A minibinder for the single-stranded DNA-binding protein of Fructobacillus fructosus

Target sequence: MINRVVLTGRLTKDVEVRYTQSGVAVGSFNLAVQRPFKDANGERESDFINAVIWRKAAENFANFTGKGALVAIEGRLQTRN

Starting binder: MMVLRKSNDPEYEESRRNADVYQGFDEETNVKIVVRIPFKPGSLARIRAFRVYPSGEEELKIEEEIDIDKRSPEQILVRALELGRRVAQ

Here is the predicted structure of the unmutated complex.
């Protein structure tokens, strides 16, 4: 099964890190991704994508980035209830 | 998930004086990516993708240079993700 998403964008806020009961780090973040085209006013709109990152990568991501940071991610698309 | 973000690794401190350095590591594939994007116009960005072994040894598998006057930082980082995926295969 193929499920792959590649995005570049800027963090809209600092990454939020929480820990599961077993001690696994979970990082939540929102990425502003500019659309490739301009609207009628010459402005580029952004899409805002919620994402989750796990374990040591989550802690590193939160510690070394902040609001406005440019990042590139490759992950899997998931839905949530 | 591979995430490329600015590096804070002391190993790249000298490079960061004249470039942005991005890095990422994917624990599922044991692939590390380092991207150096110089500030100076006319320079070449350098993408390096490594396989990382349990010993901690890093083996360079792919290296590519990109003209920073022809590609944006975002385009360079997307290419780096693609090269990292090739190493993982």
């Amino acid at each position: 099964m193929i499920n792959r998403v590649v995005l570049t964008g800027r963090l809209t806020k600092d990454v939020e890190v929480r820990y599961t009961q077993s001690g696994v780090a979970v990082g939540s973040f929102n990425l502003a991704v500019q659309r490739p085209f301009k609207d009628a006013n010459g402005e580029r709109e952004s899409d805002f994508i919620n994402a989750v990152i796990w374990r040591k990568a989550a802690e590193n991501f939160a510690n070394f980035t902040g609001k406005g940071a440019l990042v590139a991610i490759e992950g899997r698309l998931q839905t949530r209830n | 998930m591979m995430v490329l973000r600015k590096s804070n690794d002391p190993e790249y401190e000298e490079s960061r004086r004249n470039a942005d350095v991005y890095q990422g590591f994917d624990e599922e594939t044991n692939v590390k990516i380092v991207v150096r994007i110089p500030f100076k116009p006319g320079s070449l960005a350098r993408i390096r993708a490594f396989r990382v072994y349990p010993s901690g040894e890093e083996e360079l598998k792919i290296e590519e240079e990109i003209d920073i006057d022809k590609r944006s930082p975002e385009q360079i980082l997307v290419r780096a993700l693609e090269l990292g995926r090739r190493v993982a295969q």

Every structure and binding outcome here is computed, and none is measured.

1. We begin with Met1→Leu + Leu4→Met + Glu74→Gln. Met1 rests on the target's Ile53, Leu4 pairs its backbone with target Ala72, and the binder's Glu74 lies against target Thr8 and Leu70. Predicted affinity falls sharply, so we keep the starting design as our incumbent. Leu1 adds target Phe29 and Ile73, and Met4 keeps the pairing, but Gln74 and the binder's Leu77 both lose target Leu70. That loosening may be the cost.

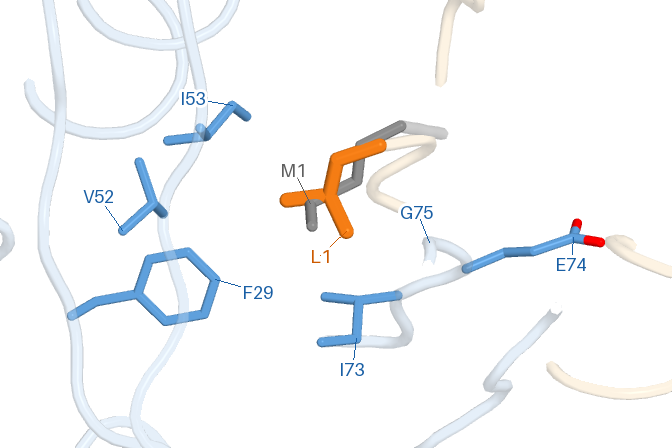
Met1→Leu near target Phe29, Ile53 and Ile73, with the old side chain gray, the new one orange and target residues blue. Dashes in these pictures mark polar contacts in a single prediction; the text counts only contacts that most of the models share.

2. Next is Arg5→Tyr, on the binder's first strand, where arginine lies across target Phe61, Phe64 and Thr65. The variant is a better predicted binder and becomes the incumbent. Tyrosine touches the same residues, and its ring probably suits this aromatic patch better than a flexible, charged side chain does.

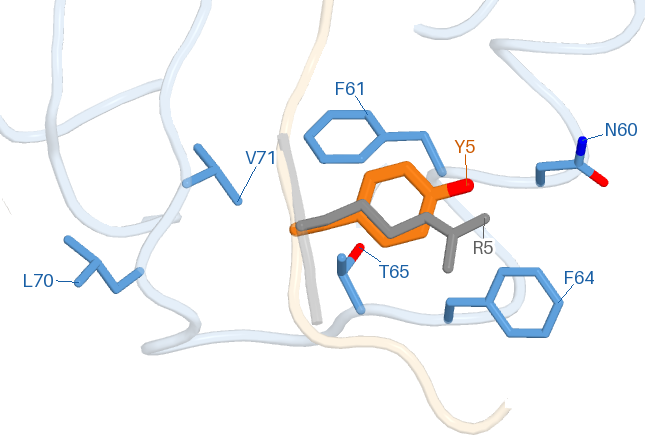
Arg5→Tyr beside target Phe61, Phe64 and Thr65.

3. Now take Val3→Thr + Tyr22→Pro. Val3 nestles among target Ile53, Phe61 and Ile73, while Tyr22, on the second strand, touches target Leu70. The pair is computed to be strongly unfavorable. Thr3 keeps its neighbors but brings a hydroxyl into a greasy pocket, and Pro22 loses its contact and may distort the strand. Either could be responsible.

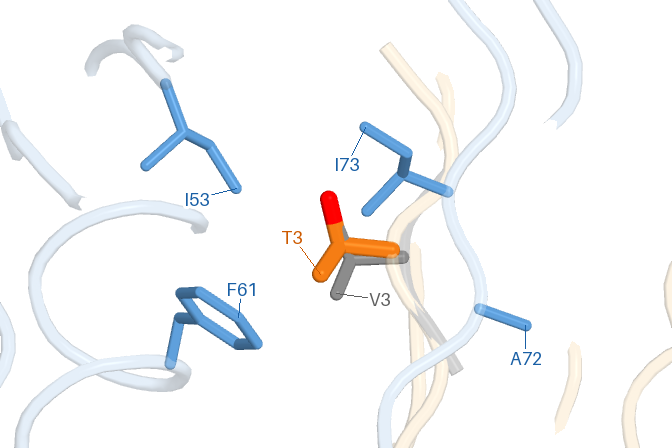
Val3→Thr among target Ile53, Phe61 and Ile73.

4. This round combines Val3→Ala + Leu4→Phe + Arg85→Gln. Val3 fills that pocket, Leu4 pairs with target Ala72, and Arg85, on the second helix, forms a salt bridge with target Glu74 while sitting near target Arg4. By the model, the variant is far less likely to bind. No reliable arrangement of the complex emerges, so an underfilled pocket, a crowded strand and a missing salt bridge are only possibilities.

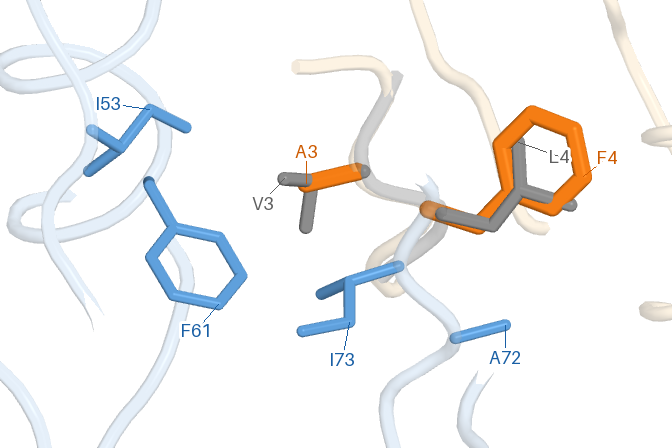
Val3→Ala + Leu4→Phe, with target Ile53, Phe61, Ala72 and Ile73.

5. In Lys70→Arg + Glu82→Asn, neither old residue has a lasting contact with the target. Predicted affinity rises, and both swaps go forward. Arg70 still makes no contact, but Asn82, on the second helix, hydrogen-bonds to target Arg4, and binder Met1 gains target Ile73. The new bond is a plausible reason, though neither swap is tested alone.

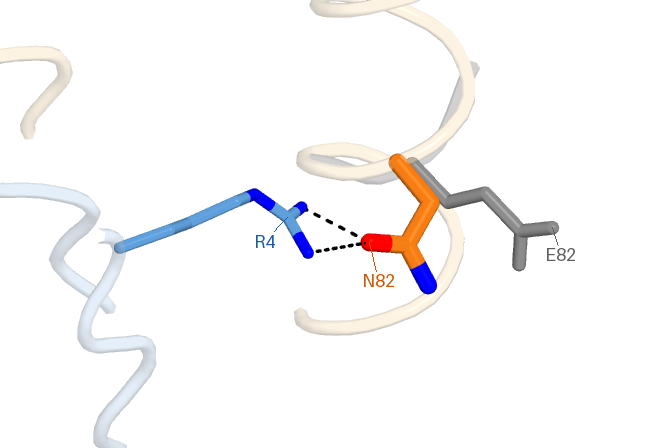
Glu82→Asn beside target Arg4.

6. We turn to Glu27→Asp + Leu81→Met + Asn82→Gln. Glu27, in a loop, hydrogen-bonds to the backbone of target Lys56 and Ala57; Leu81 covers target Ala72, Ile73 and Glu74; Asn82 holds target Arg4. The result is a much poorer predicted binder. Met81 keeps its partners, but the shorter Asp27 loses the backbone bonds and the longer Gln82 loses Arg4. These polar contacts seem sensitive to side-chain length.

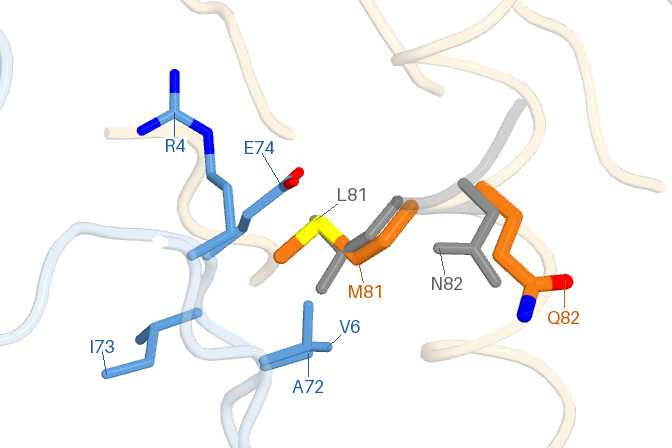
Leu81→Met + Asn82→Gln, with target Arg4, Ala72, Ile73 and Glu74.

7. Consider two loop swaps, Asn8→Leu + Glu28→Asp. Asn8 touches target Phe64, and Glu28 has no regular partner. Predicted affinity is essentially unchanged, and the incumbent stays. Leu8 still meets Phe64, Asp28 and binder Glu27 both form salt bridges to target Arg55, and binder Met1 loses target Ile73. New salt bridges need not bring a net gain, perhaps because water competes for exposed charges.

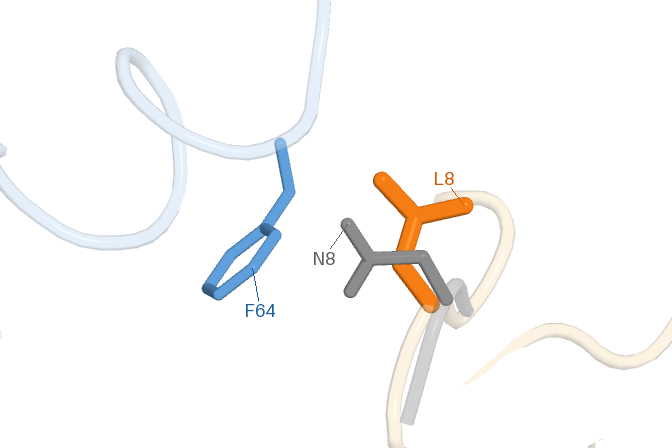
Asn8→Leu next to target Phe64.

8. Next comes Glu27→Ser + Glu74→Trp + Leu81→Val. Glu27 grips the backbone at target Lys56 and Ala57, binder Glu74 leans on target Thr8 and Leu70, and Leu81 spans target Ala72 to Glu74. The combination is computed to be very unfavorable. Trp74 adds target Gly9, but Ser27 loses contact, and Val81 trades target Ala72 and Ile73 for Val6. The shortened side chains may give up more than tryptophan supplies.

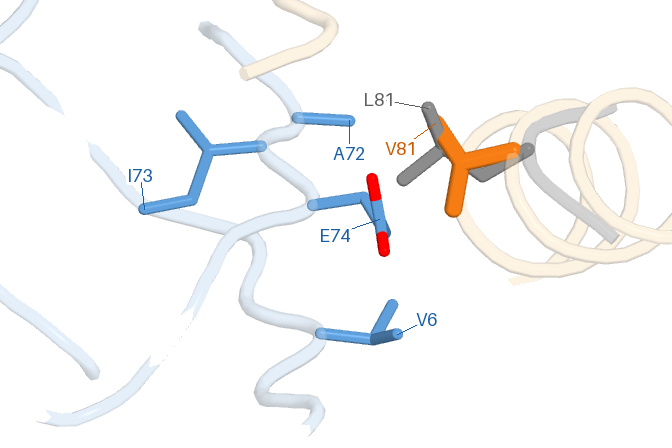
Leu81→Val, with target Val6, Ala72, Ile73 and Glu74.

9. Here we have Tyr5→Met + Lys6→Thr + Glu27→Phe. Tyr5 covers the target's aromatic patch, Lys6 grazes target Phe64, and Glu27 makes its backbone bonds. Predicted affinity falls steeply. The model cannot place the binder with confidence. Losing both the ring at 5 and the hydrogen-bonding group at 27 could explain that.

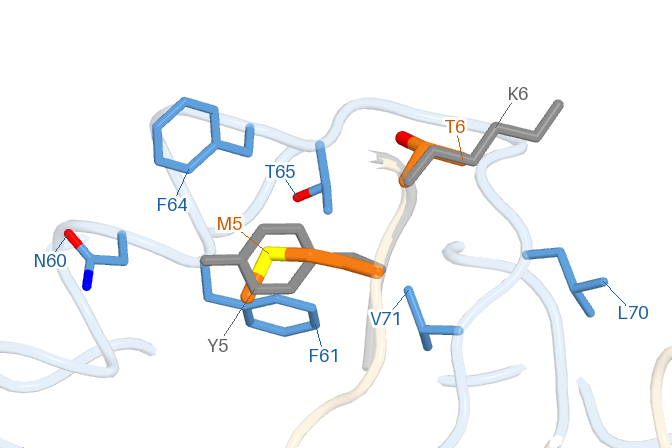
Tyr5→Met + Lys6→Thr near target Phe61, Phe64 and Thr65.

10. Ile68→Val trims a loop residue that does not engage the target. The variant is about as likely to bind, by the model, and is not adopted. Valine makes no contact either, so the interface probably never feels the missing carbon.

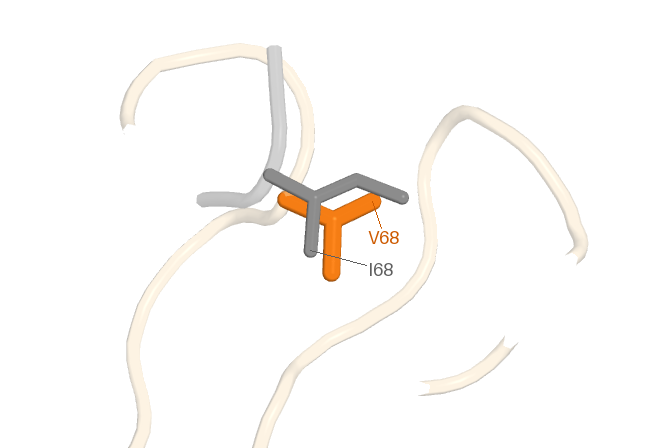
Ile68→Val, with no target residue close enough to draw.

11. With Asp9→Pro + Glu28→Asp + Lys61→Ala, we change two loop residues and a strand residue, none in steady contact. This is a better predicted binder and our new incumbent. Asp28 and binder Glu27 bridge to target Arg55, and binder Tyr5 extends to target Asn60. The same bridges came without a gain in round 7, so Pro9 or Ala61 may help indirectly, although neither touches the target.

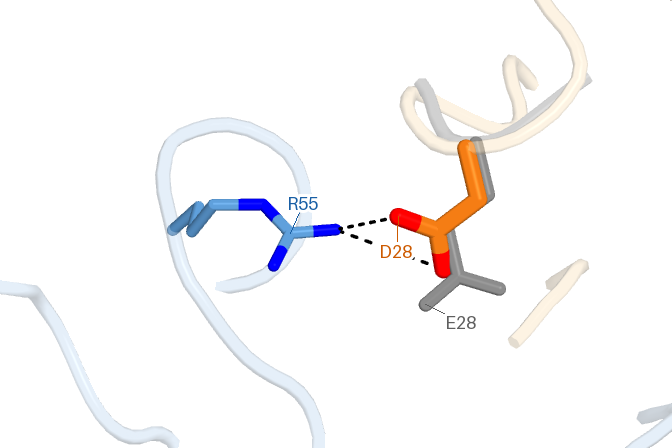
Glu28→Asp beside target Arg55.

12. Now try Tyr22→Trp + Leu81→Gly. Tyr22 only brushes target Leu70, while Leu81 lies over target Ala72, Ile73 and Glu74. The model makes binding much less likely. Trp22 settles against Leu70, but Gly81 touches nothing, binder Glu74 loses Leu70, and binder Asn82 loses target Arg4. Glycine plausibly leaves a cavity and weakens the helix.

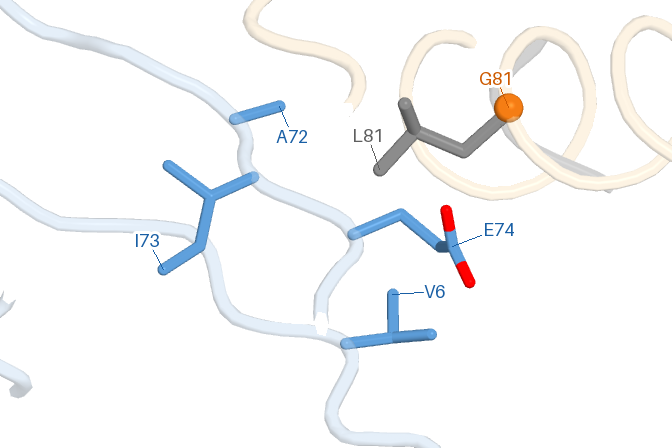
Leu81→Gly opposite target Val6, Ala72, Ile73 and Glu74.

13. Tyr5→Asn + Leu81→Arg replaces the ring on target Asn60, Phe61, Phe64 and Thr65, and the leucine over target Ala72 to Glu74. These swaps are computed to be highly unfavorable. No dependable pose is found, presumably because polar groups now face two largely hydrophobic surfaces.

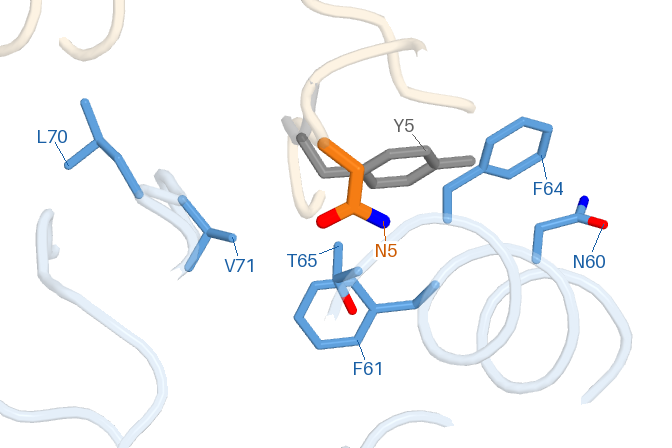
Tyr5→Asn laid onto the earlier design's pose, near target Phe61, Phe64 and Thr65.

14. The next pair is Met2→Glu + Glu74→Arg. Met2 pairs its backbone with target Glu74, and the binder's own Glu74 rests on target Thr8 and Leu70. Predicted affinity drops a long way. The backbone pairing survives, and Arg74 even hydrogen-bonds to Thr8, but it sits close to target Arg10. Repulsion may contribute, as may an acidic Glu2 beside the target's glutamate.

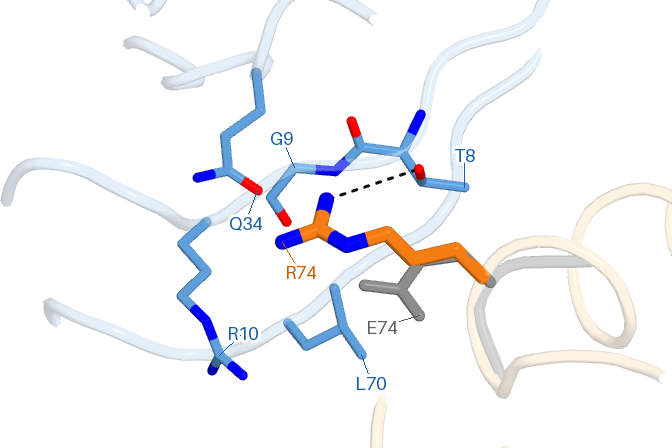
Glu74→Arg, with target Thr8, Arg10 and Leu70.

15. In Leu4→Thr + Tyr5→Ile, we alter the residue paired with target Ala72 and its neighbor on the aromatic patch. We get a far poorer predicted binder. Thr4 loses the pairing and merely skims target Phe61 and Val71, while Ile5 has no lasting contact. The first strand appears to have slipped out of place.

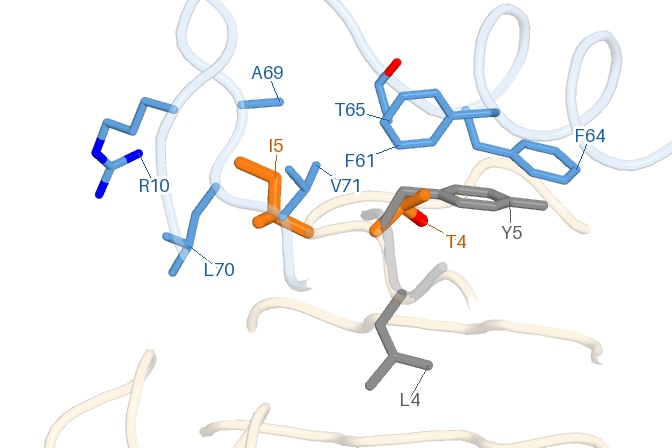
Leu4→Thr + Tyr5→Ile, with the old binder laid onto the new pose, near target Phe61, Phe64 and Val71.

16. Then comes Leu4→Glu + Glu74→Asp. Leu4 makes the backbone bond to target Ala72, and binder Glu74 contacts target Thr8 and Leu70. By the model, binding becomes far less likely. There is no trustworthy structure to inspect, but a charge near the target's hydrophobic strand could be costly, and aspartate may be too short at 74.

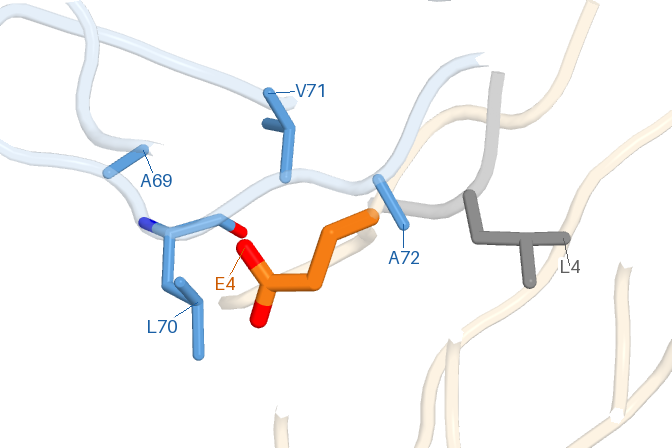
Leu4→Glu laid onto the earlier design's pose, beside target Leu70, Val71 and Ala72.

17. This round brings Pro9→Glu + Phe25→Val + Glu27→Gln. Pro9 has no target partner, Phe25 grazes target Ala57, and Glu27 combines its backbone bonds with the bridge to target Arg55. Predicted affinity falls, though less steeply than in the preceding round. Gln27 keeps the backbone bonds and adds target Trp54, but cannot form the salt bridge. Val25 loses contact and binder Tyr5 loses target Asn60, so the cost may be shared.

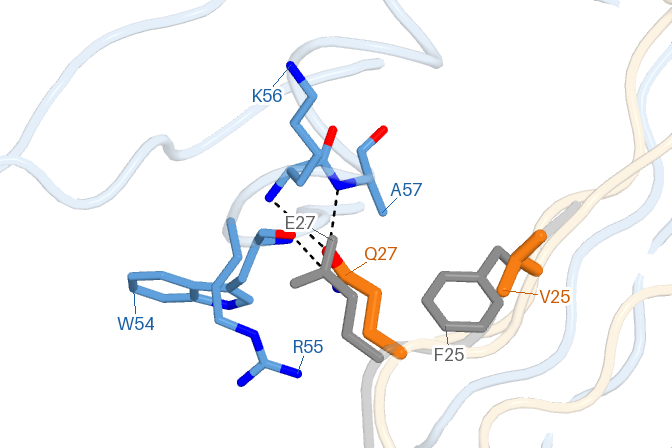
Glu27→Gln + Phe25→Val, with target Trp54, Arg55, Lys56 and Ala57.

18. Take Met1→Gln + Leu4→Arg. Met1 lies on target Phe29 and Ile53, and Leu4 pairs with target Ala72. The change is computed to be severely unfavorable. The model settles on no convincing complex, which suggests that this stretch of strand needs its hydrophobic character.

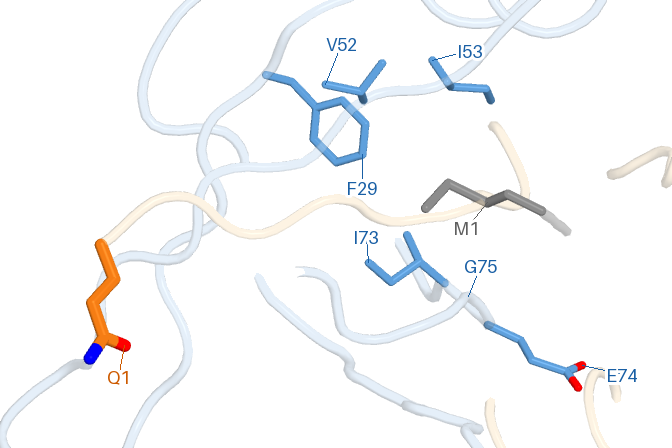
Met1→Gln laid onto the earlier design's pose, near target Phe29, Ile53 and Ile73.

19. Tyr5→Leu is a single swap at the residue covering target Asn60, Phe61, Phe64 and Thr65. The variant is a much poorer predicted binder. Leucine keeps most of those partners and gains target Val71, but loses Phe64, which both arginine and tyrosine reach. Hydrophobicity alone seems insufficient, and a long, flat side chain probably matters.

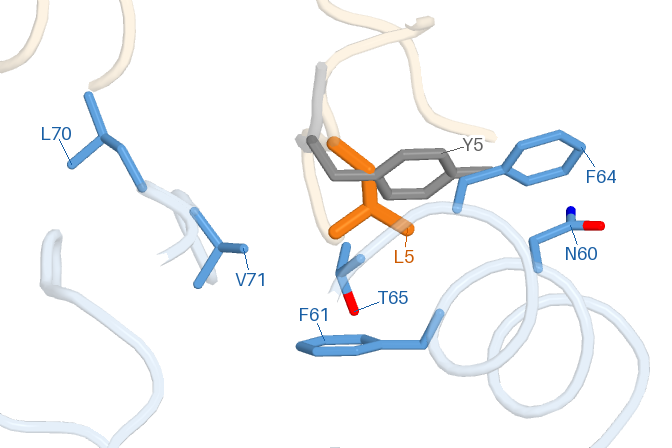
Tyr5→Leu, with target Phe61, Phe64, Thr65 and Val71.

The best design is therefore the incumbent from round 11, carrying Arg5→Tyr + Asp9→Pro + Glu28→Asp + Lys61→Ala + Lys70→Arg + Glu82→Asn. It is a far better predicted binder than the start, with a confidently modelled interface.

Final binder: MMVLYKSNPPEYEESRRNADVYQGFDEDTNVKIVVRIPFKPGSLARIRAFRVYPSGEEELAIEEEIDIDRRSPEQILVRALNLGRRVAQ

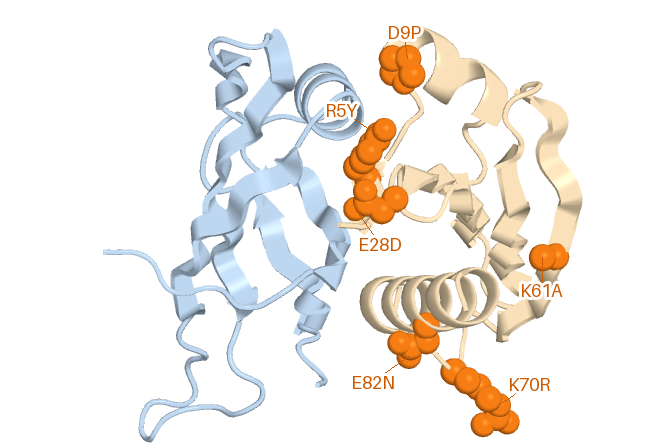
The whole final complex, with the target pale blue, the binder pale orange and the side chains that differ from the start as orange spheres.

So what does this target want? The predictions favor a binder strand that pairs through positions 2 and 4 with target Glu74 and Ala72. Along it, they favor hydrophobic Met1 and Val3 around target Ile53, leucine at 4, and tyrosine at 5 across target Phe61 and Phe64. The tyrosine has the firmest support, since single swaps isolate it; most other preferences are inferred from combined swaps.

On the binder's second helix, the predictions favor leucine at 81 over target Ala72 and Ile73, glutamate at 74 against target Thr8 and Leu70, asparagine at 82 for target Arg4, and arginine at 85 for target Glu74. In the loop, they favor a full-length glutamate at 27 for the backbone of target Lys56 and Ala57, joined by Asp28 at target Arg55. They argue against polar or charged replacements at binder positions 1 to 4, against losing the ring at 5, against shrinking or charging 81, and against a positive charge near target Arg10.